The target is a DUF5318 domain-containing protein from Streptomyces. Its binding site is a patch of strands rich in tyrosine, proline and aliphatic side chains, bordered by a short helix and by acidic and basic loops.

Target sequence: MSTAHDPVSYEESSSQEYSQRAADRFELVRHARRYLVASGPCPRCNAHLDIPVVTEAVRRLGNGALASGATEVPMYCVCEGEHQGRPDGEEGCGAYWLLVLPADVT

Starting 65-residue minibinder: QQEEEEFFQRQQRRAIKYIRRLRRLRERNGAPEFASYADRYTDEDLRELFEEIFEEYLEEQRRQQ

Co-folded model of the target and the binder:
Amino acid sequence: MSTAHDPVSYEESSSQEYSQRAADRFELVRHARRYLVASGPCPRCNAHLDIPVVTEAVRRLGNGALASGATEVPMYCVCEGEHQGRPDGEEGCGAYWLLVLPADVT
Amino acid sequence: QQEEEEFFQRQQRRAIKYIRRLRRLRERNGAPEFASYADRYTDEDLRELFEEIFEEYLEEQRRQQ
Repeated sequence: MSTAHDPVSYEESSSQEYSQRAADRFELVRHARRYLVASGPCPRCNAHLDIPVVTEAVRRLGNGALASGATEVPMYCVCEGEHQGRPDGEEGCGAYWLLVLPADVT
Repeated sequence: QQEEEEFFQRQQRRAIKYIRRLRRLRERNGAPEFASYADRYTDEDLRELFEEIFEEYLEEQRRQQ
């Protein structure tokens, strides 16, 4: 169970502000060469999140789009907290964003 | 090694679930920037990937001894 969170209504939304907040606050923990967990507060509801990230399994064009070698990883809130109006089978508060991983992580 | 193996098996299941949900989110909201990540791996690709990741983890542990 996450610690504190803001019990905002469920709303699927994205914002550059979410991406910036996540970039400022998420920490990356490497568990294997190609596997990380990104951890931090949801940029909308503040619940603590632990998000799996697979950095590189095979050289493919999809995750090498940035000139600096950085990768953008899509994320969404996976919190277990209550959010009014959340559809059955969904989780989190609805927020989604991109987290930029620097090249030295990938 | 048994606890570490169970950890990576849990991560495999989490990753498969997570990617499936990213696909749903993309379909509902038209977030084309998710497509290259969400559609990159099938469930079977992720299973194979995590088996490789665990084997690499074990090899790295042996080198550190």

All structures and effects on binding here come from computation, with nothing measured experimentally. Each trial mutates the parent sequence, meaning the best design so far, and only improvements are carried forward.

Trial 1 is Y18W/I53Y. Binder Y18 lies against target I51, P52, Y76 and V78 and hydrogen-bonds to the P74 and Y76 backbone, while I53 touches target R34 and Y35. The substitutions are predicted to be roughly neutral for affinity and are not kept. The binder shifts, W18 retains only target P74 and Y76, and Y53 only R34. New contacts, including a salt bridge from K17 to target E91, may compensate.

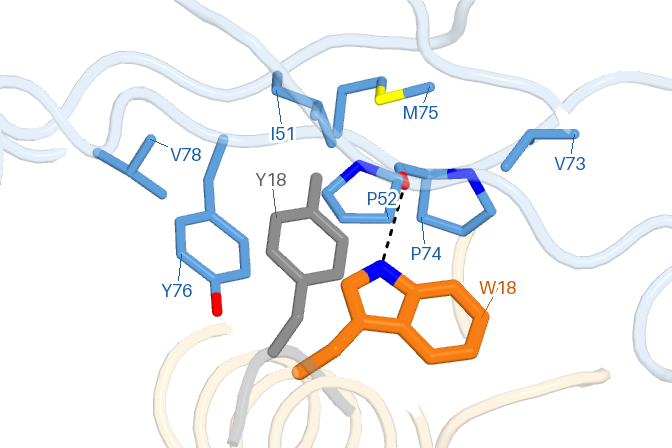
Y18W, with the old side chain gray, the new one orange, and target residues including P52, P74 and Y76 blue. Dashes in these pictures mark polar contacts in a single prediction; the discussion ignores those that don't recur across predictions.

Trial 2, R28I/E56D, changes binder residues that form salt bridges, R28 with target E12 and E90, and E56 with target R34. The variant is modelled as a worse binder than the parent sequence. D56 pairs with both target R33 and R34, but I28 only grazes E12, so losing the positive charge beside the acidic loops is the likelier cost.

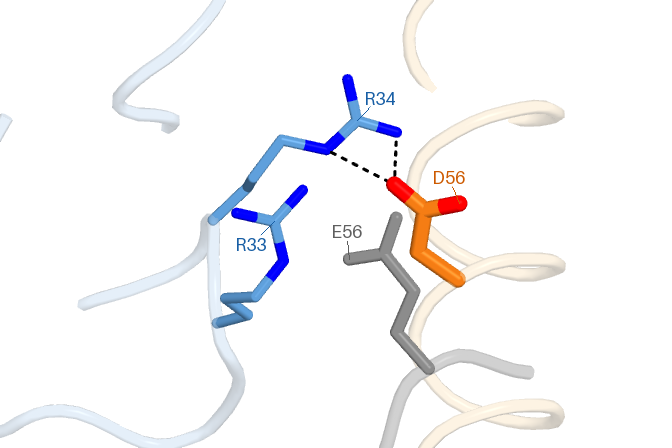
E56D beside target R33 and R34.

In trial 3, R14H/E52W replaces an arginine bonded to the target's D50 backbone and a glutamate paired with target R34. The binder underperforms the parent sequence in prediction. H14 rests on target P52, and W52 on target R34 and R60, packing that apparently cannot replace the polar interactions.

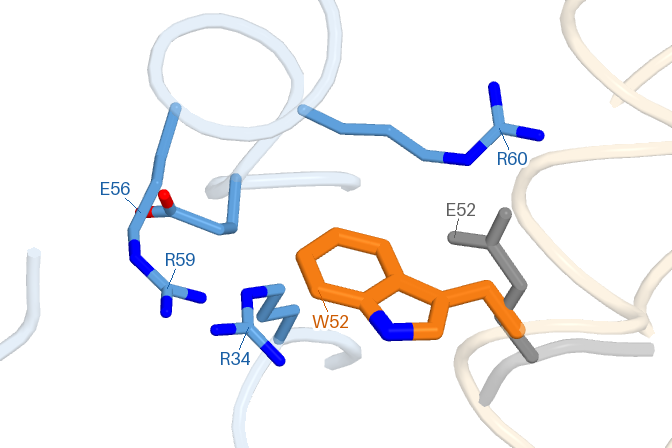
E52W with target R34, E56, R59 and R60.

Trial 4 makes E5R/Q11E. Binder E5 has no stable contact, while Q11 lies against target Y35 and hydrogen-bonds to it. Given these mutations, the binder is predicted to bind better, and both enter the parent sequence. E11 keeps the same interactions and R5 makes none, so the contacts do not explain the gain.

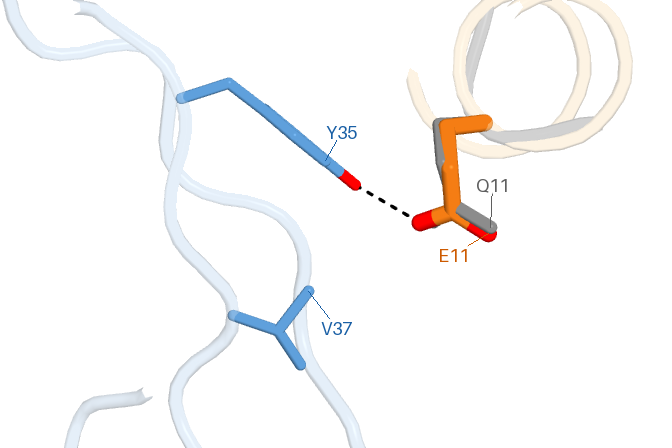
Q11E near target Y35 and V37.

Trial 5, E33L/Y41F, alters the binder residues touching target L98 and A57, respectively. This binder is expected to grip the target less well. Both contacts survive, but binder F34 leaves target L98, and Y37 trades target V73 and a hydrogen bond to the V54 backbone for L61. Neither mutation can be blamed alone.

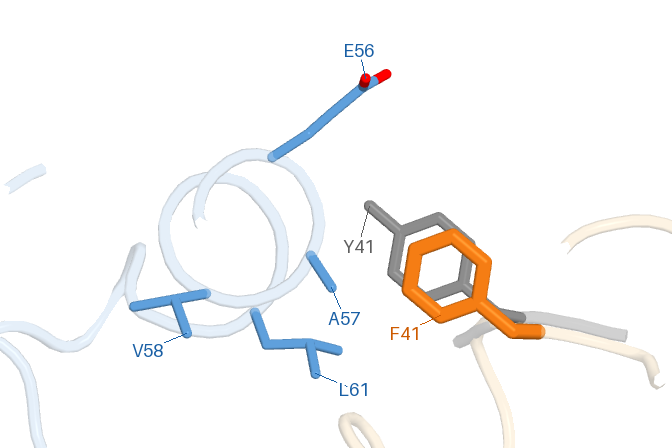
Y41F with target E56, A57, V58 and L61.

Trial 6 is E52L/I53M, where binder E52 pairs with target R34 and I53 sits against R34 and Y35. The substitutions greatly reduce predicted affinity. Both new side chains keep those neighbors, but leucine cannot form the salt bridge, and binder Y18 and Y37 each lose a hydrogen bond to target backbone. These polar losses plausibly add up.

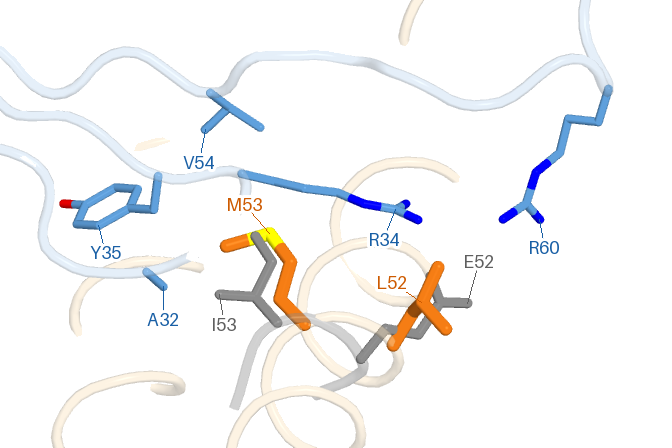
E52L/I53M near target R34, Y35 and V54.

In trial 7, F8I/F34M removes rings that meet target A32 (from F8) and target P74, Y96 and L98 (from F34). The variant is computed to be a far worse binder than the parent sequence. I8 has no lasting contact and M34 misses target L98, suggesting that the replacements cover less of this nonpolar surface.

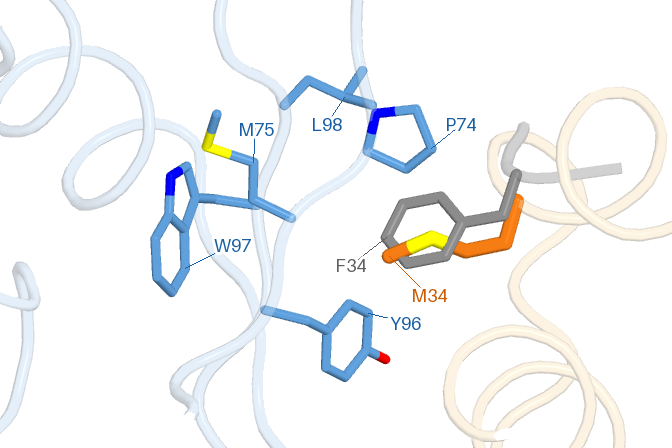
F34M with target P74, Y96 and L98.

Trial 8, Y18H/Y41F, changes the tyrosine bonded to the target's strand backbone and the one beside target A57. The modelled binder underperforms the parent sequence. F41 touches target E56, A57 and R60, while H18 keeps target I51, P52 and Y76 but loses V78 and the backbone bonds. Histidine may be too short to reach a backbone that tyrosine and tryptophan both engage.

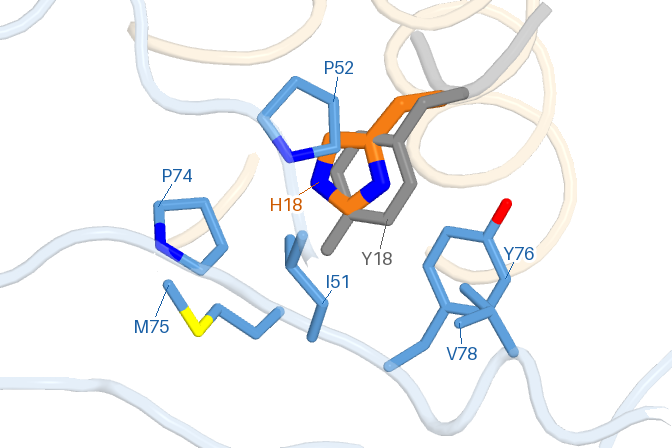
Y18H among target I51, P52, P74, Y76 and V78.

Trial 9 makes E11Y/L22A. Binder E11 hydrogen-bonds to target Y35, and L22 covers target P74 and Y76. With these mutations, the binder is expected to bind much worse. It shifts position, Y11 moves to target P52, and A22 makes no consistent contact. Both the lost hydrogen bond and the gap left by leucine could contribute.

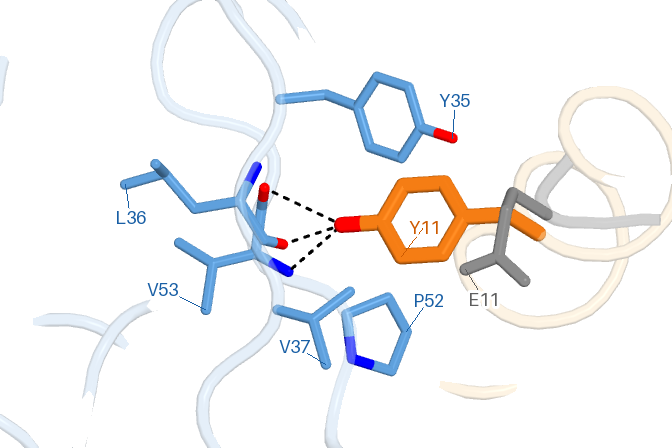
E11Y with target Y35, V37 and P52.

Trial 10 is A15V/N29H. Binder A15 touches target P52, while N29 hydrogen-bonds to target E12 and rests on Y96. This binder is predicted to grip the target better and becomes the parent sequence. H29 preserves the asparagine's interactions, and V15 reaches target Y35 and V54 as well as P52. Fuller nonpolar packing is a plausible reason, though valine is not tested alone.

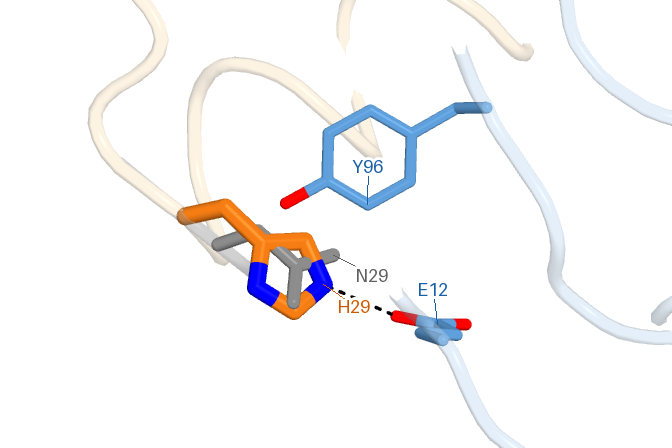
N29H beside target E12 and Y96.

In trial 11, R40F/L49F replaces an arginine paired with target E56 and a leucine on target V54. The substitutions reduce computed affinity. F49 keeps V54 and adds target R34, but F40 finds no stable partner, so the lost salt bridge may outweigh the extra packing.

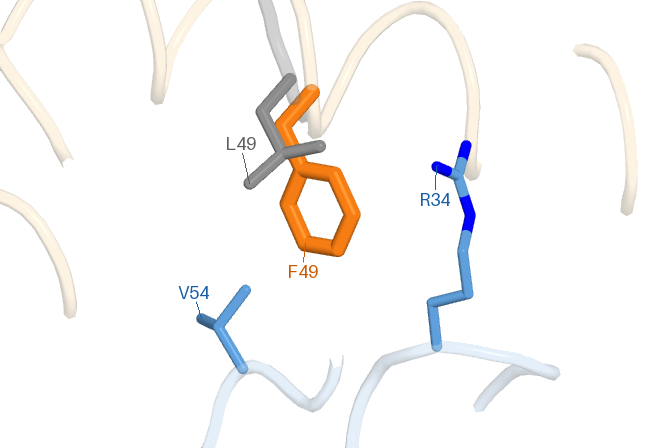
L49F with target R34 and V54.

Trial 12, R26A/E33L, changes binder R26, which has no regular target contact, and E33, which touches target L98. The variant is a better predicted binder than the parent sequence and replaces it. L33 spans target L61 and L98, a nonpolar pair that should suit leucine, while F34 gains target W97 and R40 bonds to the target's R60 backbone. Since E33L also appears in the unsuccessful trial 5, the accompanying mutations or the background evidently matter. Binder Y37 again loses its bond to target V54, so that bond seems dispensable.

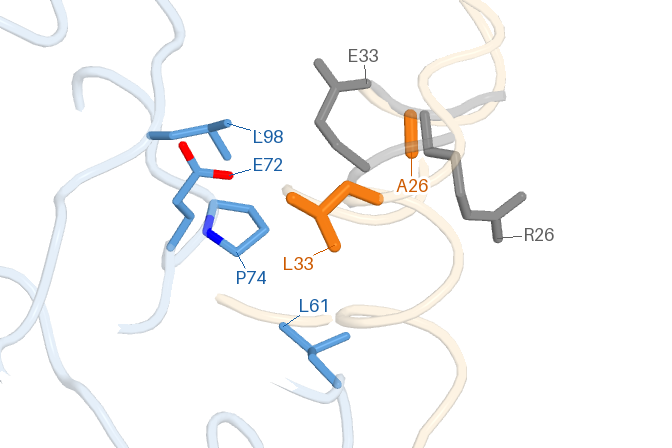
R26A/E33L with target L61, P74 and L98.

Trial 13 makes F50R/E56K. Binder F50 lies on target Y35 and V54, and binder E56 now pairs with target R33 and R34. In prediction, the binder falls far short of the parent sequence. R50 has no persistent contact, K56 touches only target H31, and binder F7, F8 and E11 lose packing. Added positive charge probably suits neither the nonpolar patch nor the basic loop.

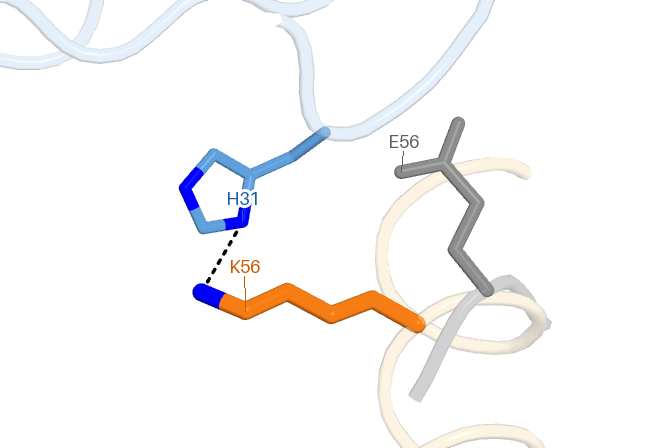
E56K near target H31, with the old binder overlaid on the new pose.

Trial 14 is R28H/Y41R, at binder positions that respectively pair with target E12 and E90 and touch target A57. Given these changes, the binder is predicted to bind worse. H28 only brushes E12, and R41 sits near target R60, suggesting lost attraction at one position and added repulsion at the other.

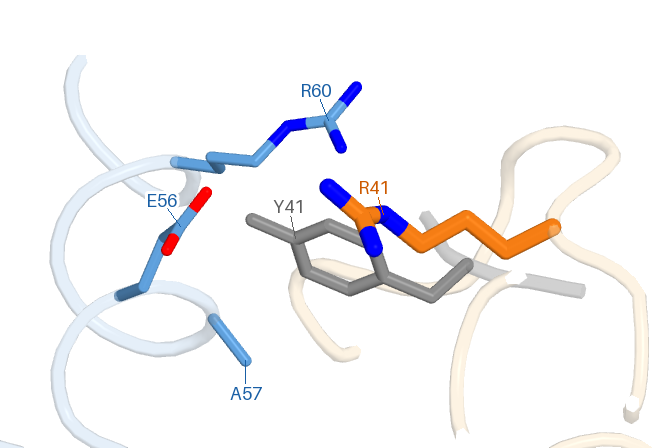
Y41R with target E56, A57 and R60.

In trial 15, L25Q/E52K replaces a leucine against target E12, Y76 and Y96 and a glutamate paired with target R34. This binder's modelled grip is weaker. Q25 retains only Y76, and K52 scarcely meets R34. Reduced packing on the aromatic surface and the broken salt bridge are both likely costs.

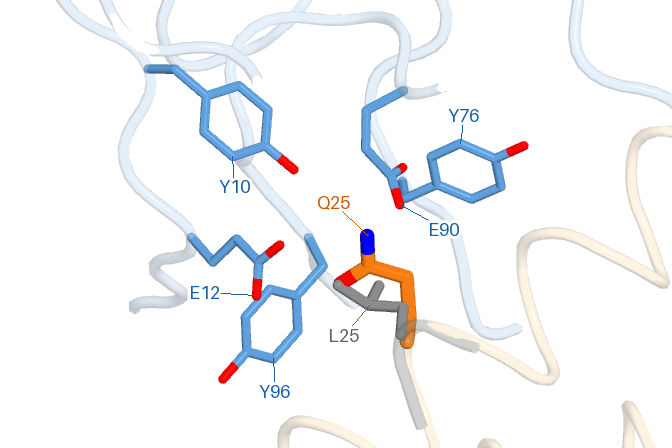
L25Q among target E12, Y76 and Y96.

Trial 16, R28I/L49G, changes the arginine paired with target E12 and E90 and the leucine on target V54. The substitutions sharply reduce predicted affinity. I28 again forms no salt bridge, although binder R24 picks up E12, and G49 loses V54. Glycine may also destabilize the binder's third helix, which would fit a larger drop than in trial 2.

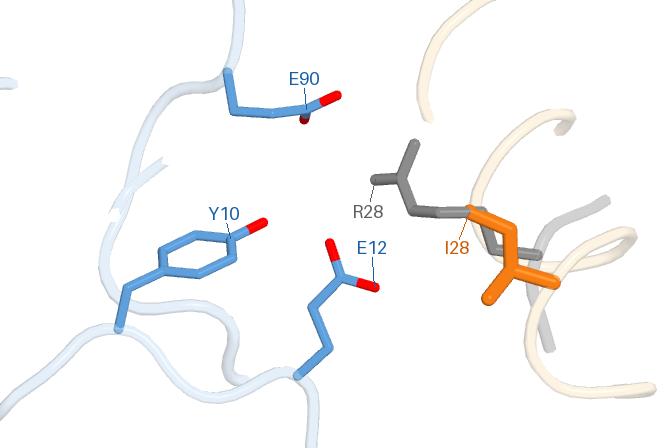
R28I with target Y10, E12 and E90.

Trial 17 makes A31L/Y41N in the binder's loops, where A31 has no stable contact and Y41 touches target A57. The variant is computed to be a better binder than the parent sequence and is kept. L31 reaches target Y96, while N41 stays against target A57 and hydrogen-bonds to its backbone and to R60. Either the added packing or the new polar bonds could account for the gain.

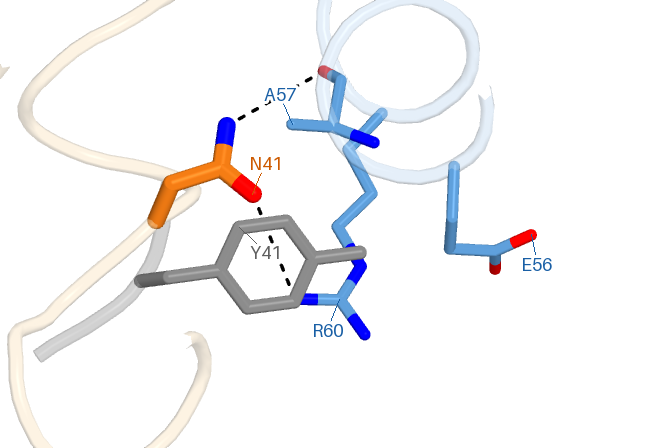
Y41N beside target E56, A57 and R60.

The best design carries E5R/Q11E/A15V/R26A/N29H/A31L/E33L/Y41N. It is predicted to bind far better than the start, and its interface is modelled with confidence.

Final sequence: QQEEREFFQREQRRVIKYIRRLRRLAERHGLPLFASYADRNTDEDLRELFEEIFEEYLEEQRRQQ

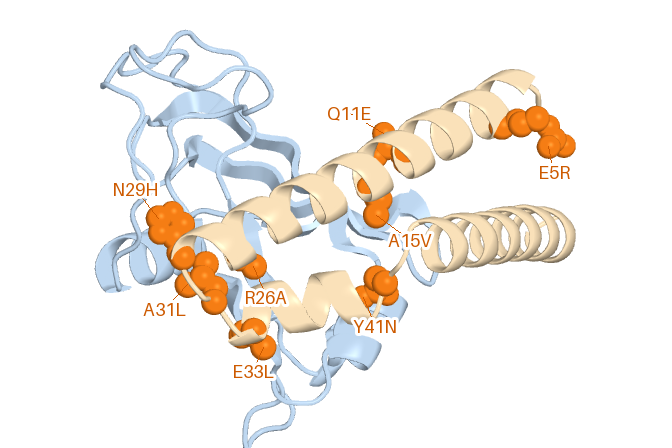
The final complex, with the target pale blue, the binder pale orange, and side chains that differ from the start as orange spheres.

The predictions favor a binder that covers the target's strands with substantial nonpolar side chains. Binder Y18 combines packing with backbone hydrogen bonds, while L22, L25 and F34 cover the surface formed by target P74, Y76, Y96 and L98. Binder L49 and F50 sit on target V54, and V15, L31 and L33 extend the nonpolar coverage.

At the rim, they favor complementary charge: binder R21, R24 and R28 toward target E12, E90 and E91, and acidic residues at binder positions 52 and 56 toward target R33 and R34. Hydrogen-bonding side chains fit at binder positions 11, 29 and 41, facing target Y35, E12 and the short helix, respectively.

The predictions disfavor shrinking the nonpolar anchors or making them polar, removing the salt bridges at binder positions 28 and 52, and placing positive charge near target R33, R34 or R60. Because every trial changes two residues, these preferences for individual positions remain inferences.